The target is a CAP domain-containing protein from Actinomycetota.

Target sequence: MTILRAVNDVRAAHGRRPLTSGPALHRAARAHSVDMVRRRYFEHGSFAQRLRRFGVRGRALGENLAFAREPGFSAGRVVQMWMASPSHRSVMLDPSFRRIGVGVAGGSTRRVTADFAG

Starting minibinder: QRRRGTLELGIDTSNLTPEQLAELRRRLARFADSDSYTVEEMEAMLDIVDDFARENGVPTEPFIYVI

Backbone model:
């Protein structure tokens, strides 16, 4: 199961429309996850600026990040952790978002970026 | 509108008592006031969680941090 599908399963369970795959959002999300692995850090940074640089448009932008050790990592668990956190749950269920992009990078420790746009 | 999560300890707490959760948060307290972490800091946090899990007989996996 992919993170995109897990996000949409949760949104459907809460009466939200599914998000569609955004190619620019995927590129931005993957670039960020790869960069966090390569340069060894974990932060949002100026994520709205990054999304704009990749050509993402829309008035609403959001981002959830995860850092996970390989044993026990799964798309379901990442989404479960975001839903258990009020601020992250708010991003997951925001009715203004229409598109999503996801990037996963790393081996034994992983970075996950989920970028949202309306 | 820009939305993002704030740093949270994205640990599955369903297997922890309130006392265990409070102790874990206390051990991780020095990391609580940042929105940016180096890999060294993240590894230290994982070591603390691993030690805690072993000491308390809880699963050593799957701890996930979210921001």
């Amino acid at each position: 199961m992919t993170i995109l599908r897990a996000v949409n399963d949760v949104r459907a369970a809460h009466g939200r429309r599914p998000l569609t795959s955004g190619p620019a959002l995927h590129r931005a999300a993957r670039a960020h996850s790869v960069d966090m692995v390569r340069r060894r850090y974990f932060e949002h940074g100026s994520f709205a600026q990054r999304l704009r640089r990749f050509g993402v448009r829309g008035r609403a932008l959001g981002e959830n990040l995860a850092f996970a050790r390989e044993p026990g990592f799964s798309a379901g668990r990442v989404v479960q952790m975001w839903m258990a956190s009020p601020s992250h749950r708010s991003v997951m269920l925001d009715p203004s978002f229409r598109r999503i992009g996801v990037g996963v990078a790393g081996g034994s420790t992983r970075r996950v970026t989920a970028d949202f746009a309306g | 509108q820009r939305r993002r999560g704030t740093l949270e300890l994205g640990i599955d707490t369903s297997n922890l008592t309130p006392e265990q959760l409070a102790e874990l948060r206390r051990r991780l307290a020095r990391f609580a006031d940042s929105d940016s972490y180096t890999v060294e800091e993240m590894e230290a946090m994982l070591d603390i969680v691993d030690d805690f899990a072993r000491e308390n007989g809880v699963p050593t996996e799957p701890f996930i941090y979210v921001i």

All structures and outcomes here are computed rather than measured, with each effect judged by comparing predicted interfaces.

## Variant 1: binder position 66

V66→M scores level with the template, which for now is the starting design. In the binder's C-terminal strand, valine rests against target A66, W82 and H88. Methionine keeps the last two and trades A66 for M81, while the binder's first three residues lose some contacts. The site seems to accept either nonpolar side chain, and valine stays.

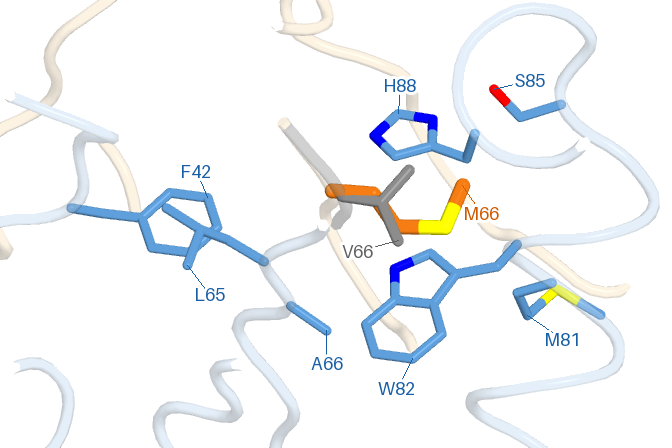
V66→M near target A66, M81, W82 and H88, with the old side chain gray, the new one orange and target residues blue. The close-ups each come from a single predicted structure, whose polar contacts are dashed; the text counts only contacts that most of the models share.

## Variant 2: binder position 42

M42→Q is expected to hurt. Methionine extends from the binder's second helix to lie against two target rings, F42 and F67. With glutamine, the model cannot place the binder confidently. The side chains are similar in length, so the likely problem is a polar amide on a surface with no hydrogen-bonding side chains to satisfy it.

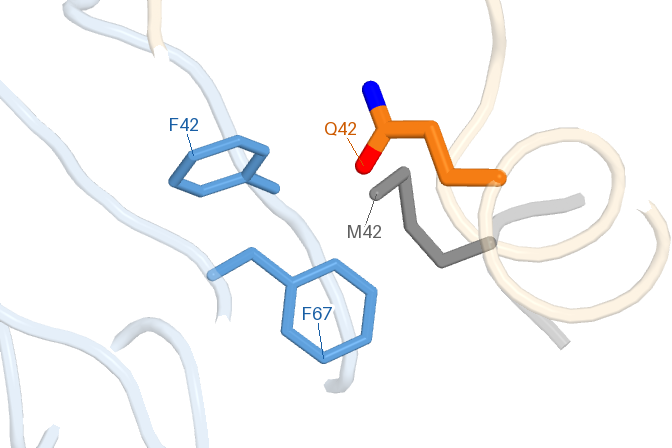
M42→Q beside target F42 and F67.

## Variant 3: binder position 50

D50→G makes no appreciable difference. The aspartate, also in the second helix, forms a salt bridge with target R69, whereas glycine has no lasting contact. Elsewhere, binder Y65 picks up target F42 and the N-terminus loosens. The bridge appears dispensable in this template, perhaps because water competes for both charges. The swap is not kept.

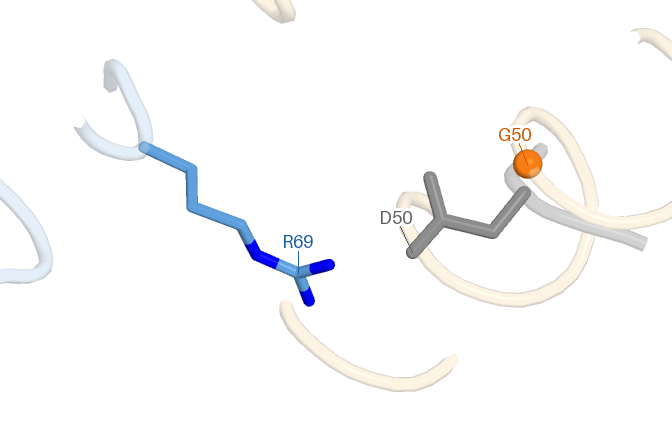
D50→G beside target R69.

## Variant 4: binder positions 35 and 42

The pair D35→G/M42→S scores below the template. Binder D35, in a loop, only grazes target F42, E43 and H44, while M42 covers target F42 and F67. After the swaps there is no reliable pose to inspect. Losing methionine's nonpolar bulk would fit the glutamine result, but glycine may also loosen the loop, and the two effects cannot be separated.

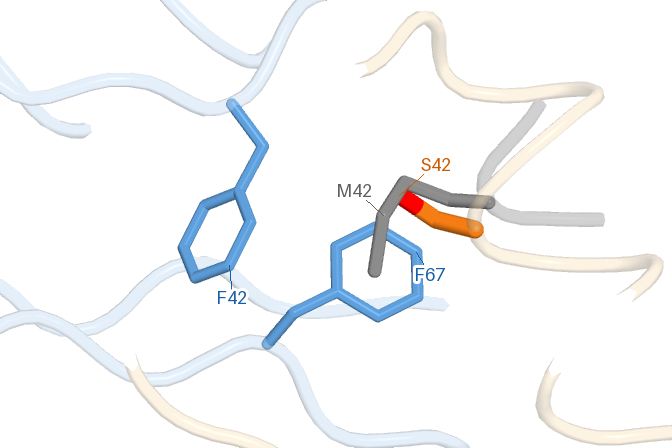
M42→S beside target F42 and F67.

## Variant 5: binder position 4

With R4→K, the prediction is essentially unchanged. Arginine in the N-terminal loop leans on target H44 and F47. Lysine retains the charge but touches only H44, and binder R3 stops packing against target D94. These contacts seem to contribute little, and the template keeps arginine.

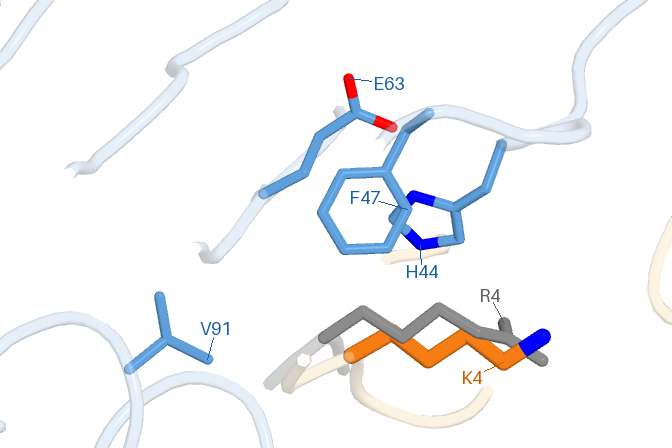
R4→K with target H44, F47, E63 and V91.

## Variant 6: binder position 6

T6→R is expected neither to help nor to hurt. This loop residue hydrogen-bonds to target S87 through its backbone, which arginine does equally well, so the side chain may matter little here. A new salt bridge between binder E61 and target R77 brings no evident gain. Threonine remains.

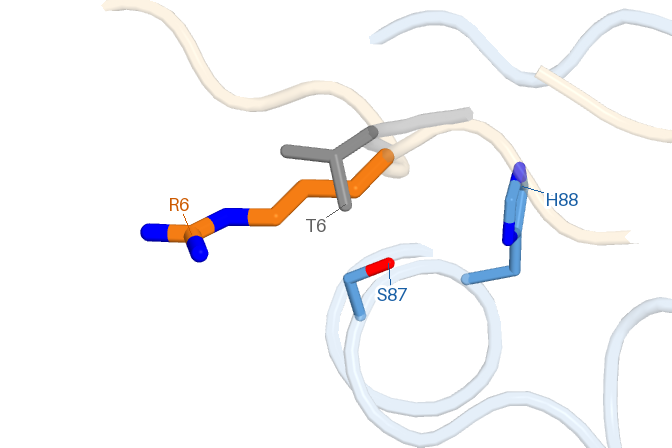
T6→R near target S87 and H88.

## Variant 7: binder position 40

E40→D scores far above the template. Both acids form a salt bridge from the second helix to target R40, but aspartate is one methylene shorter, and the pose shifts. Binder E43 now also pairs with R40, binder V39 gains target Y41, and binder E8 packs against target M81. The first three binder residues give up some contacts.

The shorter acid plausibly seats the helix better against the target loop, letting its neighbors engage. The salt bridge alone would not reveal this gain, since it exists before and after. This variant becomes the template.

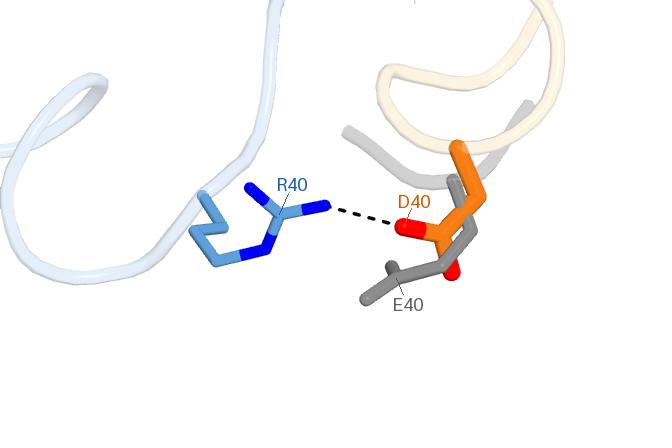
E40→D beside target R40.

## Variant 8: binder position 8

E8→K is expected to help. Before and after the swap, this loop residue lies against M81 in a target helix, a contact that the methylene groups of either side chain can supply. The unchanged contacts do not explain why reversing the charge is favorable. K8 joins D40 in the template.

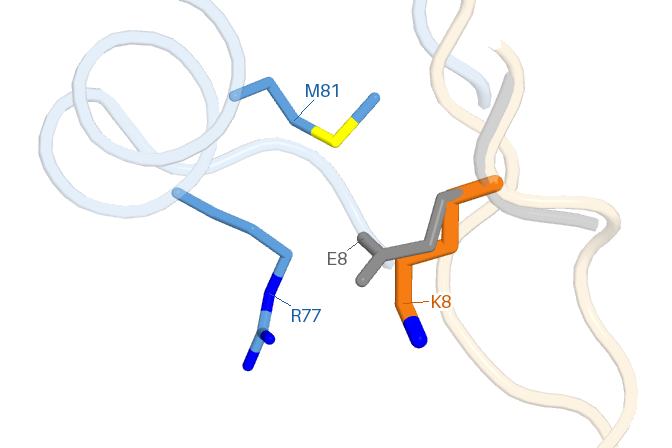
E8→K near target R77 and M81.

## Variant 9: binder position 39

V39→D falls far below the template. Valine, early in the second helix, nestles against target R40 and Y41. With aspartate, no dependable pose emerges. An acid might look attractive beside an arginine, but binder D40 and E43 already pair with it. This position probably needs nonpolar packing, and a partly buried carboxylate would be costly to strip of water.

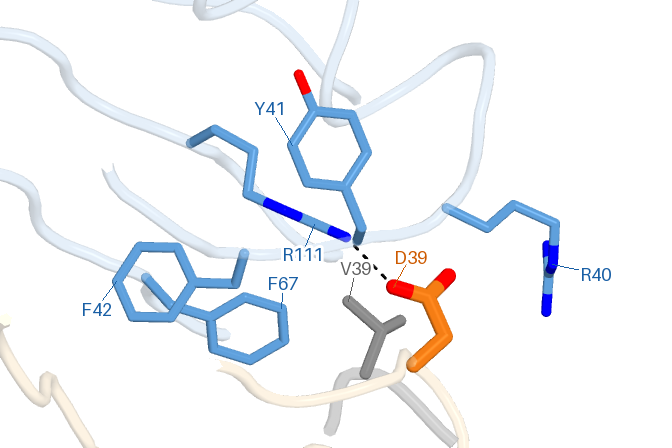
V39→D among target R40, Y41, F42, F67 and R111.

## Variant 10: binder position 65

Y65→D is expected to hurt badly. Tyrosine in the binder's strand touches target F42 and makes a backbone hydrogen bond with target F67, and aspartate preserves both contacts. However, binder M42 loses target F42 and binder K8 loses target M81. New contacts from binder E43 to target T109 and binder D47 to target R69 do not compensate. A small, charged group is probably a poor substitute for a ring in this nonpolar cluster.

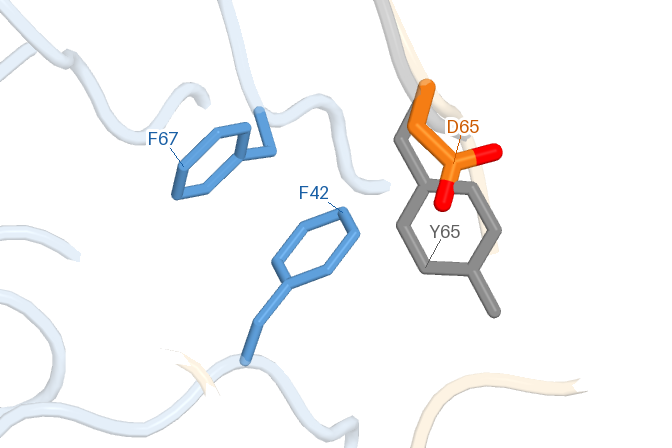
Y65→D beside target F42 and F67.

## Variant 11: binder position 65

Y65→W scores far below the template. Tryptophan also maintains the contact with target F42 and the backbone bond to target F67, and binder V66 gains target H88. Yet binder M42 again parts from target F42. Since both a smaller acid and a larger aromatic disturb that contact, tyrosine's particular size and shape may be what lets the two binder residues share the target ring.

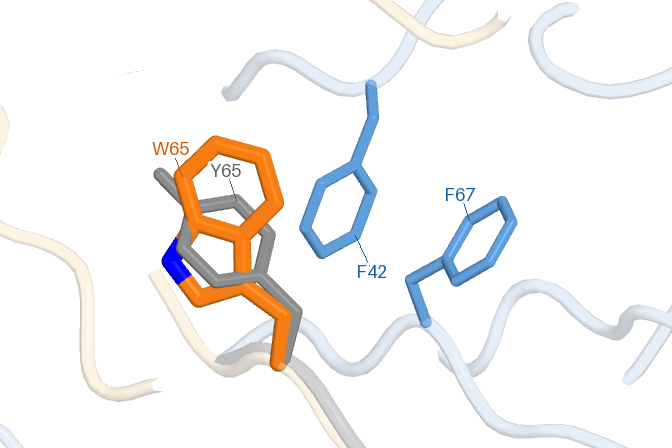
Y65→W beside target F42 and F67.

## Variant 12: binder position 60

T60→W is expected to hurt. Threonine, in the loop leading into the strand, hardly reaches target R69. Tryptophan packs against both R69 and target P71, so the added contact does not account for the decline. One possibility is that the bulky ring strains the binder's loop.

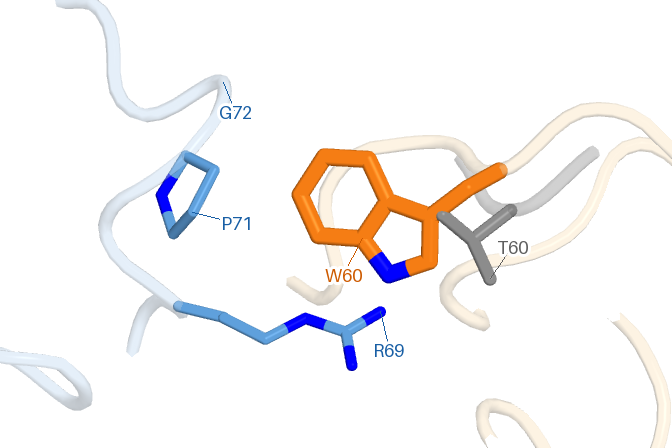
T60→W near target R69, P71 and G72.

## Variant 13: binder position 63

F63→K lands well below the template, by a large margin. Phenylalanine in the binder's strand packs against target F67 while its backbone bonds to that of target R69. Lysine leaves the binder's placement uncertain. It removes a ring-to-ring contact and brings a positive charge close to an arginine, either of which could be responsible.

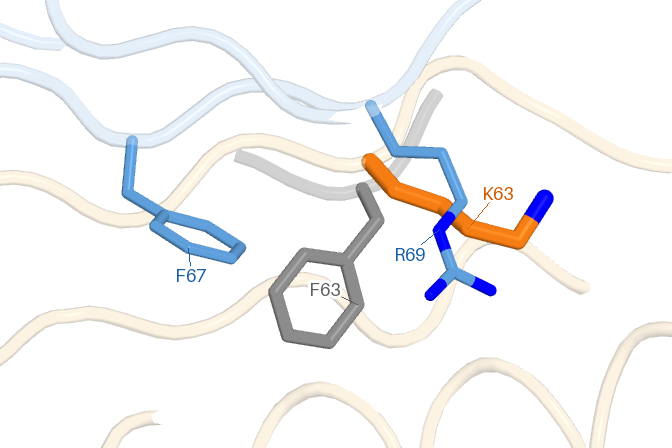
F63→K beside target F67 and R69.

## Variant 14: binder position 63

F63→Y is expected to hurt greatly. Tyrosine keeps both the packing on target F67 and the backbone bond to target R69, though the pose shifts and binder V66 gains target H88. These contacts offer no clear explanation. The added hydroxyl may lack room or a partner, which, together with the lysine result, suggests a need for a wholly nonpolar side chain.

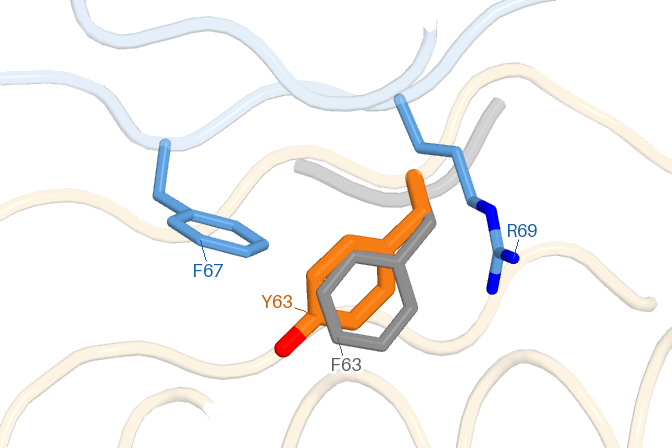
F63→Y beside target F67 and R69.

## Variant 15: binder positions 39 and 61

Together, V39→M/E61→Q score far below the template. Methionine keeps valine's contacts with target R40 and Y41 and extends to target F67 and R111. Loop position 61 only brushes target R69 with either side chain. The pose shifts, adding contacts from binder L46 to target F67 and binder V66 to target H88. The longer methionine may displace the helix, but the lost charge at 61 could also matter, so neither swap can be blamed alone.

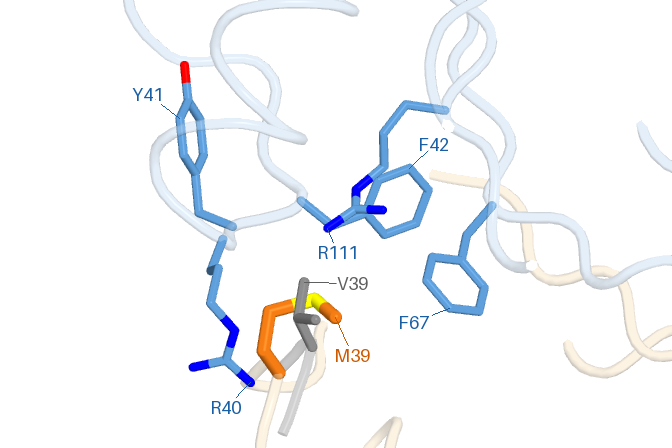
V39→M among target R40, Y41, F42, F67 and R111.

## Variant 16: binder positions 46 and 67

L46→M/I67→R is expected to help. In the second helix, leucine touches only target R69, while the more flexible methionine spans target F67, R69 and T109.

At the binder's C-terminus, isoleucine packs against target F42, E43, H44 and L65. Arginine retains the packing on F42, adds a hydrogen bond to that residue's backbone, and forms a salt bridge with target E43. The binder's backbone bonds to target H44, H88 and L65 persist, and binder P62 trades target G72 for E70. Broader helix packing and a better polar match at the strand's end are both plausible contributors, but neither is tested alone. Both swaps enter the template.

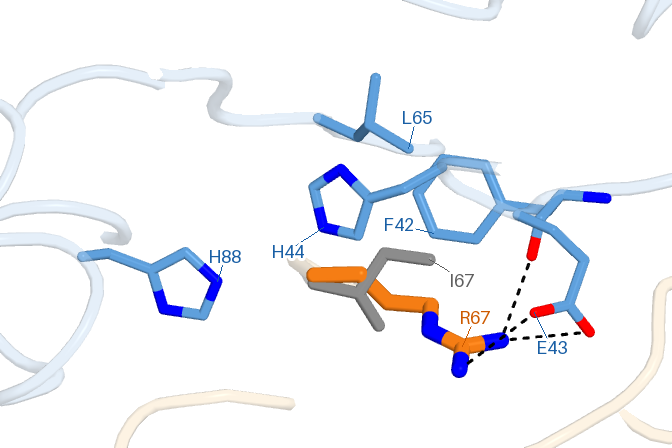
I67→R among target F42, E43, H44, L65 and H88.

## What the predictions favor

The best design is variant 16, carrying E8→K/E40→D/L46→M/I67→R. It scores far above the starting design, and its interface is predicted with confidence.

Final sequence: QRRRGTLKLGIDTSNLTPEQLAELRRRLARFADSDSYTVDEMEAMMDIVDDFARENGVPTEPFIYVR

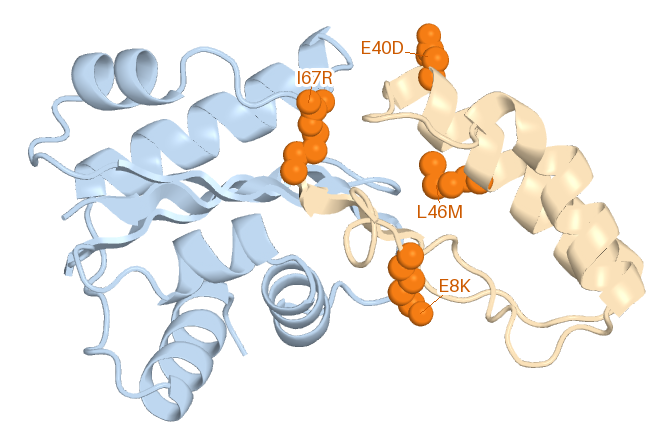
The whole final complex, with the target pale blue, the binder pale orange and side chains that differ from the start as orange spheres.

The predictions favor a binder that pairs a strand with the target's, through backbone bonds from binder positions 63, 65 and 67 to target R69, F67 and L65. Around target F42 and F67, they favor closely fitted, largely nonpolar side chains: binder V39, M42, F63 and Y65. Binder V66 packs against target W82 and H88, a site that also accepts methionine in the starting design. Binder P62 and I64 both contact target R77, but neither is varied.

Around this core, the preferred arrangement has a short acid at binder position 40, which shares target R40 with binder E43. Lysine is favored over glutamate at 8. Methionine at 46 and arginine at 67 are favored as a pair, the latter meeting target E43. Binder positions 4, 6 and 50 tolerate the swaps tried in the starting design.

The changes to avoid are charges at binder positions 39, 63 and 65, a polar replacement at 42, and extra bulk at 60 or 65. Even one added hydroxyl at 63 is predicted to be costly. Against this target, more contacts do not reliably mean a better design, and the fit around its two phenylalanines appears to matter more.